Designing a minibinder against ribosomal protein bS6

The target is small ribosomal subunit protein bS6 from an Omnitrophica bacterium: MPAYEAMIIFRPGLGEEEQKARVSEVENILKENQAALQSSQVFGKRRLAYEINKYKEGLYYLINFSASGGAAVSRLKAACNINENVLRVLVVKKEAKSG

The starting design is a helical minibinder of 86 residues: SEVEEQKALLRRFTNRIGRNIKNAPDGELDALFDELDKVAQLMPPSVDKRVKRIVRKAKKAKLSAAEARAVLNEIVKILLKQLNAQ

Predicted complex (target, then binder):
């Protein structure tokens, strides 16, 4: 089953409870679309290397998951694109043949 | 530093996309253009604009698979040049 890593950058200023809710939303989207979570980690607020929409900081969230087919990836990207709290989403397929 | 950590993450994602270009099925090349455009959105506006222009032209040109892979590799080089700049 192909493995993916996603990097999601949320707006700064989300409170701890809202962070948990946003993370749960992402995890649920993946689970509902037959993805298996491998890891889910919020790194906290970080200074952005390059400013995004006048924000100089963002809340970084990294998630690793596996999924067959493209539904989980497509649904995750679609949900992030309409989410006002998401500044950016990036999803990459990991190499199946490591080494 | 936090900025260098972010550049390292972006380099990791960009390099993974780059490695996928060679072996991606022809039907998946458009998805790689989309992901590189998204990486570019995390770059300075001049780099973002340059990559967007390349992606837009490539999609209109009805490129062969070989031509598309060459354009994808060029975009990866642009992004890595930015991310490796000191």
């Amino acid at each position: 089953m192909p493995a993916y890593e996603a990097m999601i950058i949320f707006r700064p200023g989300l409170g701890e409870e809202e962070q948990k809710a946003r993370v749960s939303e992402v995890e649920n989207i993946l689970k509902e679309n037959q993805a298996a979570l491998q890891s889910s980690q919020v790194f906290g607020k970080r200074r952005l290397a390059y400013e995004i929409n006048k924000y100089k900081e963002g809340l970084y969230y990294l998630i690793n998951f596996s999924a067959s087919g493209g539904a989980a990836v497509s649904r995750l990207k679609a949900a992030c694109n309409i989410n006002e709290n998401v500044l950016r989403v990036l999803v990459v397929k990991k190499e199946a043949k490591s080494g | 530093s936090e900025v260098e950590e972010q550049k390292a993450l972006l380099r990791r994602f960009t390099n993974r996309i780059g490695r996928n270009i060679k072996n991606a099925p022809d039907g998946e090349l458009d998805a790689l253009f989309d992901e590189l455009d998204k990486v570019a959105q995390l770059m300075p506006p001049s780099v973002d604009k340059r990559v967007k222009r390349i992606v837009r032209k490539a999609k209109k040109a009805k490129l062969s698979a070989a031509e598309a892979r060459a354009v994808l590799n060029e975009i990866v080089k642009i992004l890595l040049k930015q991310l490796n700049a000191q």

The site is mostly a face of the target's sheet. Its middle is nonpolar, formed by M7, I9, L62, L90 and V92, with Y60 alongside. On one side runs the segment from R46 to Y50, and charged residues such as E5, K77, R88, K93 and K94 lie around the rim. The binder lays helix 1 across this face, with its L9 and F13 over the middle. Helix 2 follows the target strand from R88 to V91, and a loop and helix 4 reach the target's Y50.

All the structures here are computed, and every statement about binding rests on a prediction rather than a measurement. Each mutant is built on the best design so far, the baseline, and compared with it.

Once V3Y+F13W is made, the predicted interaction with the target is severely undermined. Both positions are on helix 1. In the baseline, V3 rests against the target's R47 and A49, while F13 lies over its E5, A6, M7, L90 and V92. The mutant cannot be placed reliably, so there are no new contacts to inspect. Both side chains grow and may crowd the interface, but the pair does not tell us which is responsible.

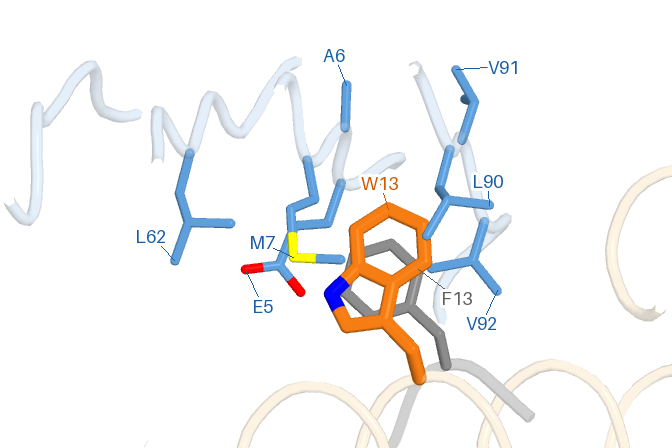
F13W beside target M7, L62, L90 and V92, with the old side chain in gray, the new one in orange and target residues in blue. These views use one predicted model apiece and draw its polar contacts as dashes; some don't hold up in repeat predictions, and the text doesn't count them.

As a result of R12L+E35K, predicted affinity falls sharply. R12, on helix 1, forms a salt bridge with the target's E5. E35, on helix 2, forms one with the target's K77 and also hydrogen-bonds to the backbone of its V91. Leucine cannot pair with an acid, and lysine would put a positive charge next to another. Either could hurt, though without a dependable model of the complex this remains inference.

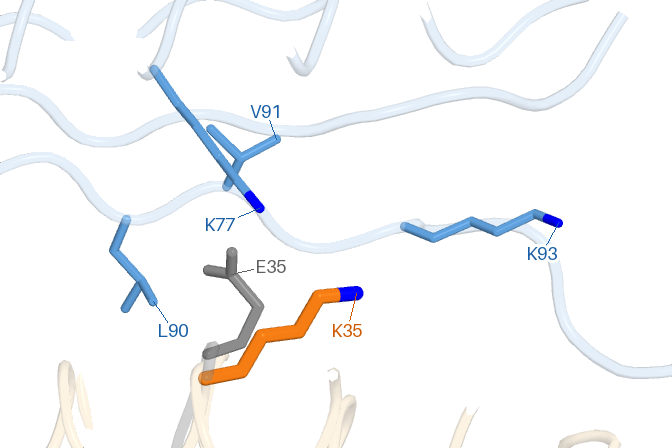
E35K with target K77, L90, V91 and K93.

The verdict on E2W+F13Y is much weaker predicted binding. E2, at the start of helix 1, normally lies against the target's R46 and hydrogen-bonds to the backbone of its R47. Tryptophan puts a bulky neutral ring in that basic corner, while tyrosine at 13 brings a hydroxyl into largely nonpolar surroundings, where it could be costly to bury. No trustworthy binding geometry emerges, and the two effects cannot be separated.

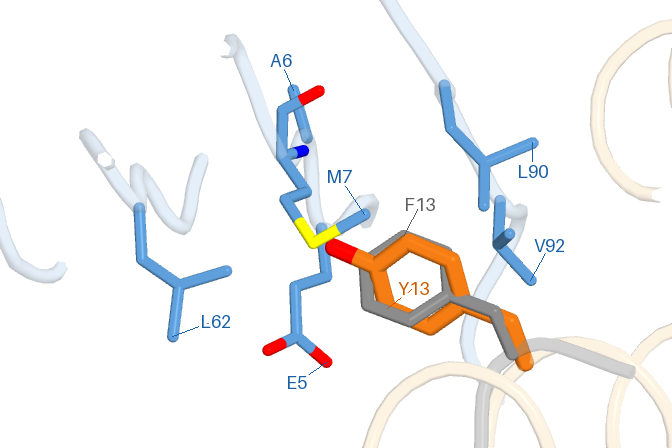
F13Y among target A6, M7, L62, L90 and V92.

With R12W+N20F, the modelled interaction is badly weakened. These substitutions trade polar side chains on helix 1 for aromatic ones, giving up the salt bridge from R12 to the target's E5 and the hydrogen bond from N20 to the backbone of its K93. The binder's position becomes uncertain. Presumably the added greasy surface is a poor exchange for polar bonds along this edge.

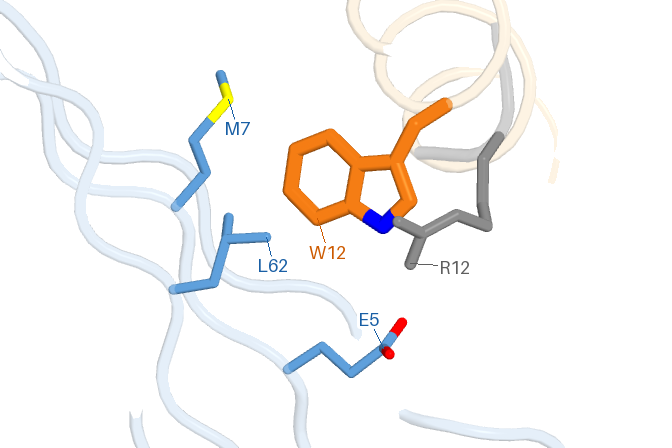
R12W near target E5, M7 and L62.

After K38W, predicted affinity holds about level. On helix 2, K38 sits close to the target's K77, a like charge. Tryptophan removes that pairing and leans on the target's L90, and the binder's E35 picks up contact with L90 and V92. This looks favorable, and the contacts do not explain why it brings no clear gain. The baseline keeps its lysine.

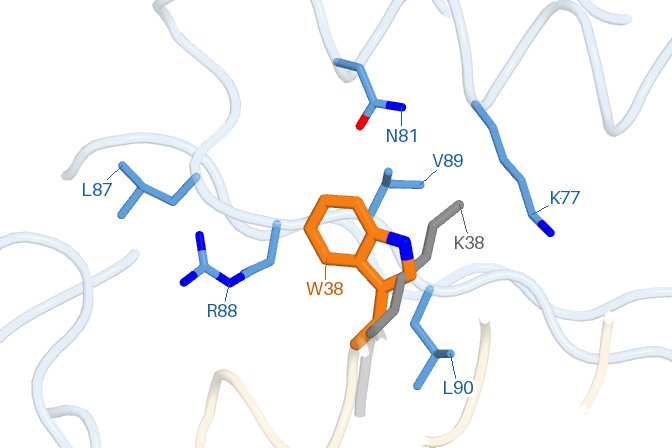
K38W with target K77, N81, R88 and L90.

The verdict on K7Q+R12N is reduced binding in the prediction. K7, on helix 1, only grazes the target's A49 and Y50, whereas an asparagine at 12 is too short and lacks the charge to reproduce the salt bridge to the target's E5. That makes position 12 the likelier culprit, but the substitutions come together and the complex is too uncertain to check.

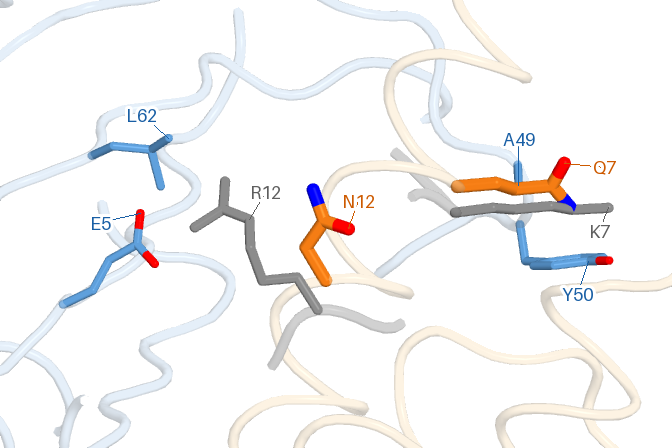
K7Q+R12N with target E5, A49, Y50 and L62.

Once F13T+I17Y is made, the computed interaction is weakened. F13 and I17 are a helical turn apart, and both touch the target's V92. Threonine would leave much of the phenyl ring's space empty, and a tyrosine one turn along may be unable to fill it. There is no reliable bound arrangement against which to test that reading.

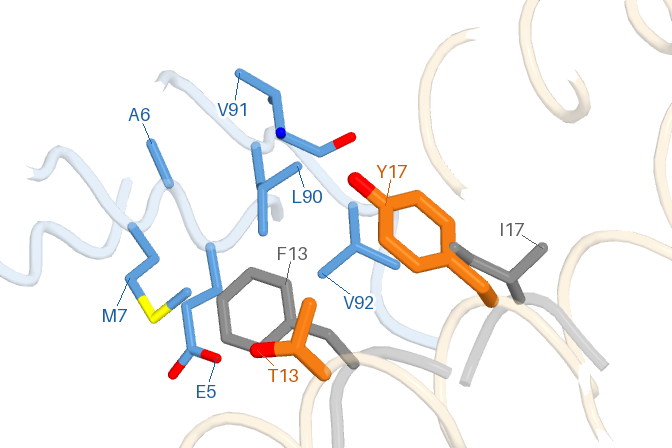
F13T+I17Y over target M7, L90, V91 and V92.

As a result of E35I, predicted affinity decreases. Here a single substitution is responsible. Isoleucine can make neither the glutamate's salt bridge to the target's K77 nor its hydrogen bond to the backbone of V91, and its branched side chain is less comfortable in a helix. The mutant does not settle convincingly on the target, which suggests that this spot prefers a polar group despite the nonpolar residues nearby.

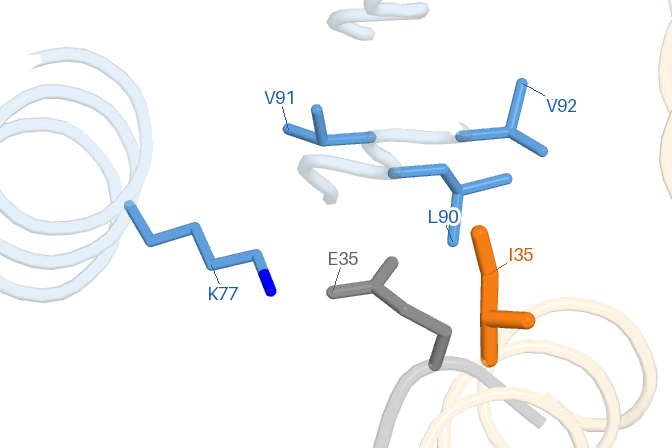
E35I beside target K77, L90, V91 and V92.

The verdict on L42F is greatly improved predicted binding. At the end of helix 2, the leucine packs only against the target's R88. Phenylalanine keeps that contact and extends to M7, I9 and L90, so the ring probably covers nonpolar surface that leucine left underused. Elsewhere, the binder's L10 now meets the target's M7, E35 meets V92, and the backbone of Q82 hydrogen-bonds to Y50, as though the whole binder seats more closely. L42F becomes the baseline.

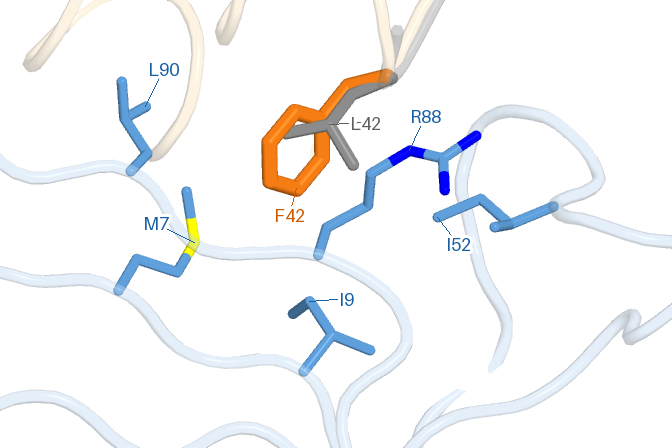
L42F with target M7, I9, I52, R88 and L90.

With R12E+F42E, the predicted interaction is severely undermined. Glutamate at 12 would face the target's E5, turning attraction into repulsion. Glutamate at 42 replaces the ring with a charge beside the target's M7, I9 and L90, and the nearby R88 evidently does not rescue the mutant. Both explanations are plausible, and with no credible placement of the binder we cannot weigh them.

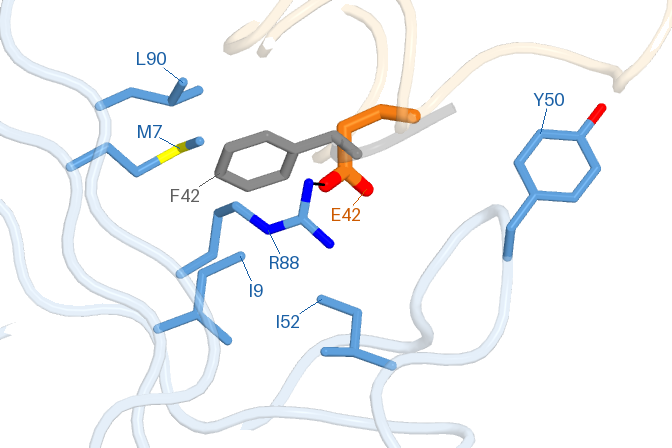
F42E near target M7, I9, Y50, R88 and L90.

As a result of R16E, computed affinity drops steeply. In this baseline R16, on helix 1, forms salt bridges with the target's E5 and E95 and lies along its V92 and K94. Glutamate retains the packing and finds a hydrogen bond to the backbone of E95, but the salt bridges go, as does the contact between the binder's E35 and the target's V92. The lost charge pairing is the likely cost, at least in this background.

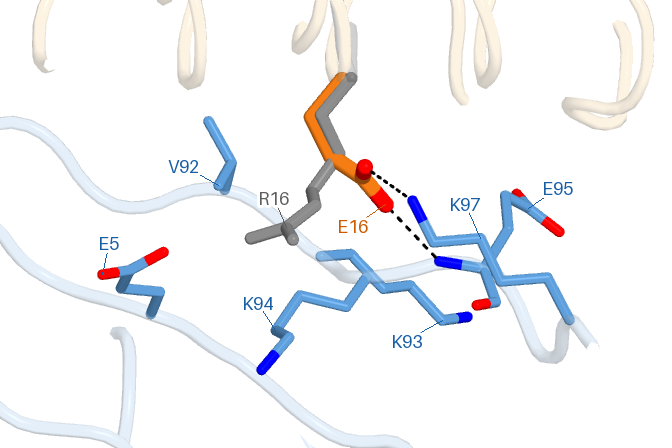
R16E with target E5, V92, K94 and E95.

The verdict on E2D+R16E is weaker predicted binding. Aspartate at 2 keeps the hydrogen bond to the target's R47 backbone and touches both R46 and R47. Glutamate at 16 again gives up the salt bridges, and the binder's E35 and M43 lose contact with the target's V92 and Y50, respectively. The setback is milder than with R16E alone, for no reason the contacts make clear.

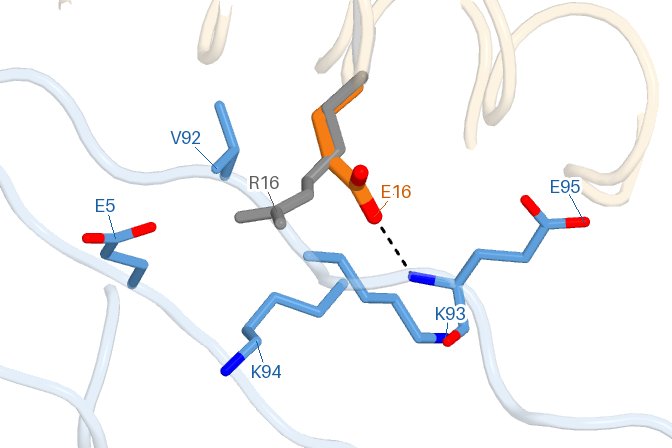
R16E, from E2D+R16E, beside target E5, V92, K93, K94 and E95.

Once F13W is made on its own, the modelled interaction is badly undermined. The baseline phenyl ring is surrounded by the target's E5, A6, M7, L62, L90 and V92, and with the larger indole no dependable complex is found. Tryptophan alone is therefore enough to do the damage here. Taken with the paired tyrosine and threonine mutants, this suggests a close fit to phenylalanine's size and nonpolar character.

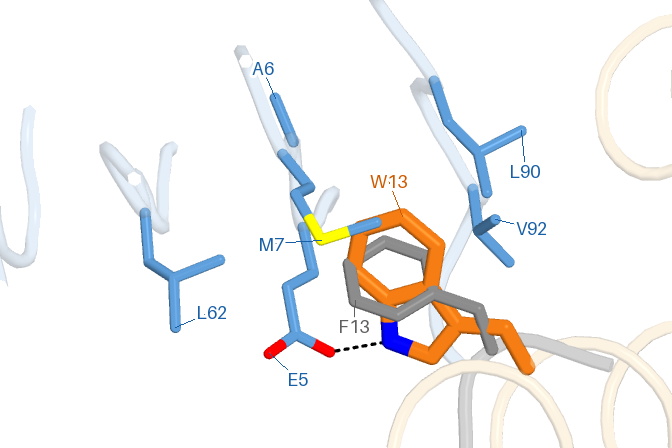
F13W among target A6, M7, L62, L90 and V92.

With E35Q+N84D, predicted affinity declines. E35 packs against the target's V92 in this baseline, whereas glutamine only brushes the strand from L90 to K93. Position 84, on helix 4, has no consistent target contact with either side chain. Suspicion falls on 35, though an indirect effect of N84D is possible. The K77 salt bridge is not a feature of this baseline, so it cannot be the whole reason glutamate is preferred.

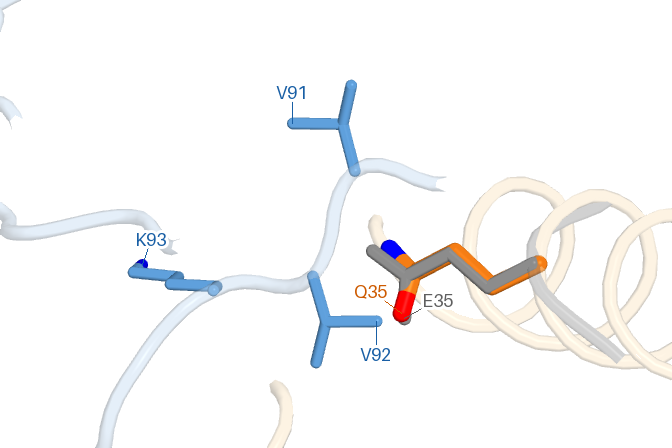
E35Q alongside target V91, V92 and K93.

The verdict on Q6A+Q82M is improved predicted binding. On helix 1, Q6 touches and hydrogen-bonds to the target's Y60, while the alanine instead sits against L48 and A49. On helix 4, methionine loses the glutamine's side-chain hydrogen bond to the target's Y50 but keeps the backbone bond and the packing. The binder's K7 and L83 now also pack against Y50, and its E35 hydrogen-bonds to the backbone of K93, although V3 loses A49 and L10 loses M7. Closer nonpolar packing around Y50 may outweigh the lost bonds, but neither substitution can claim the credit alone. Both join L42F in the baseline.

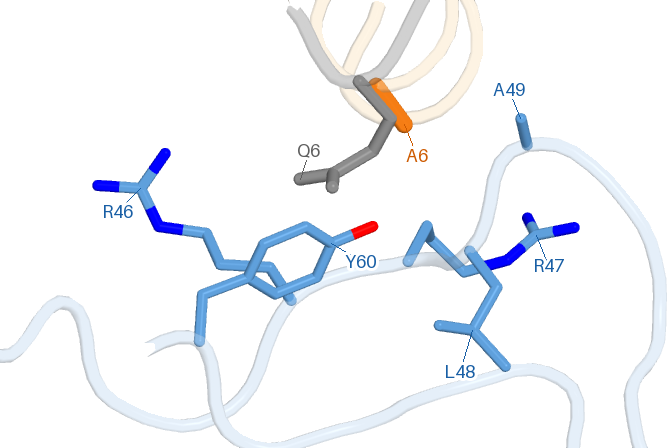
Q6A with target R47, L48, A49 and Y60.

Once L9A+R16K is made, the predicted interaction is greatly weakened. L9, on helix 1, covers the target's M7, Y60 and L62, and alanine would leave a gap there. Lysine at 16 keeps the positive charge but may not match arginine's reach to the target's E5. The missing leucine seems the more drastic change, though the mutant yields no reliable complex and neither effect is isolated.

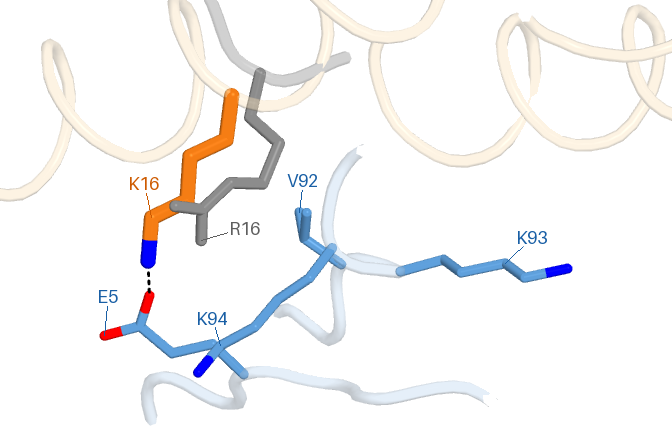
R16K near target E5, V92, K93 and K94.

As a result of R16E+S46K, computed affinity is essentially unchanged. Glutamate at 16 loses the salt bridge to the target's E5, keeps its packing on V92 and K94, and hydrogen-bonds to the backbone of E95 while sitting near that residue's negative charge. The binder's E35 also loses its bond to the target's K93. Position 46, on helix 3, makes no lasting contact before or after. The contacts do not explain why R16E is tolerated now. The newer baseline may depend less on R16, or the added lysine may compensate at a distance. Neither substitution is kept.

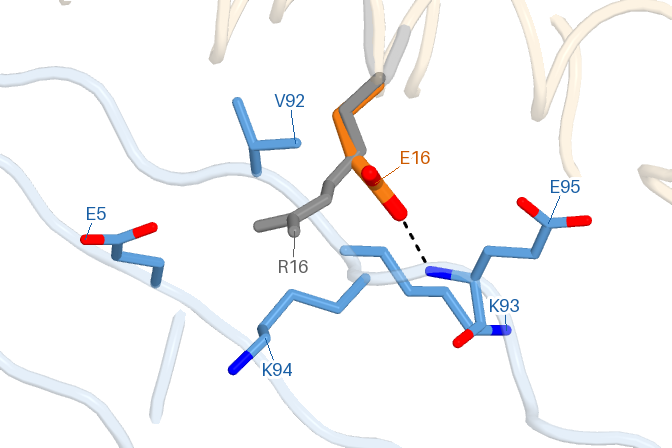
R16E, from R16E+S46K, with target E5, V92, K94 and E95.

The verdict on E2D is about the same predicted binding. The shorter aspartate still touches the target's R47 but gives up the hydrogen bond to its backbone and the contact with R46. Those interactions at the tip of helix 1 apparently contribute little, at least while the residue stays acidic. The baseline keeps E2.

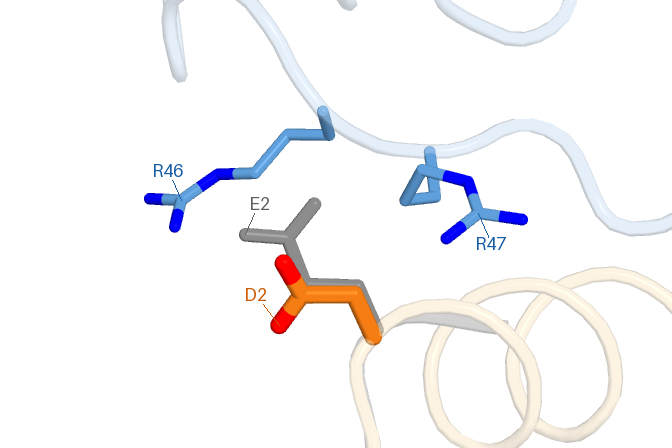
E2D beside target R46 and R47.

The best design overall is Q6A+L42F+Q82M, which has a confidently modelled interface and is predicted to bind far better than the start: SEVEEAKALLRRFTNRIGRNIKNAPDGELDALFDELDKVAQFMPPSVDKRVKRIVRKAKKAKLSAAEARAVLNEIVKILLKMLNAQ

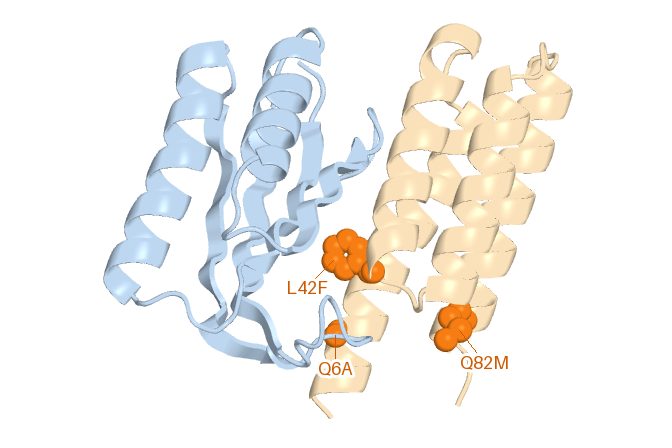
The whole final complex, with the target in pale blue, the binder in pale orange and the side chains that differ from the start as orange spheres.

What the predictions favor against this target is well-fitted nonpolar cover of the sheet. Phenylalanine at binder position 42, reaching the target's M7, I9, R88 and L90, is the clearest gain. Phenylalanine at 13 fills the neighboring patch, flanked by L9 and I17, which were changed only in pairs. Alanine at 6 and methionine at 82 are favored together, with the binder's K7, M43, P44, M82 and L83 gathered around the target's Y50.

Around the rim, the predictions favor glutamate at 35 beside the target's V92 and K93, and arginine at 12 facing its E5. Every mutant that changed R12 fared worse, though each carried a second substitution. Arginine is also the safer choice at 16, where the cost of reversing the charge depends on the rest of the design. Position 2 tolerates either acid, and 38 tolerates tryptophan in the starting design without clear benefit. The changes to avoid are tryptophan at 13, isoleucine at 35 and, on the weaker evidence of paired substitutions, shrinking 9 or 13, putting a charge at 42, or swapping the rim's polar bonds for bulky aromatics.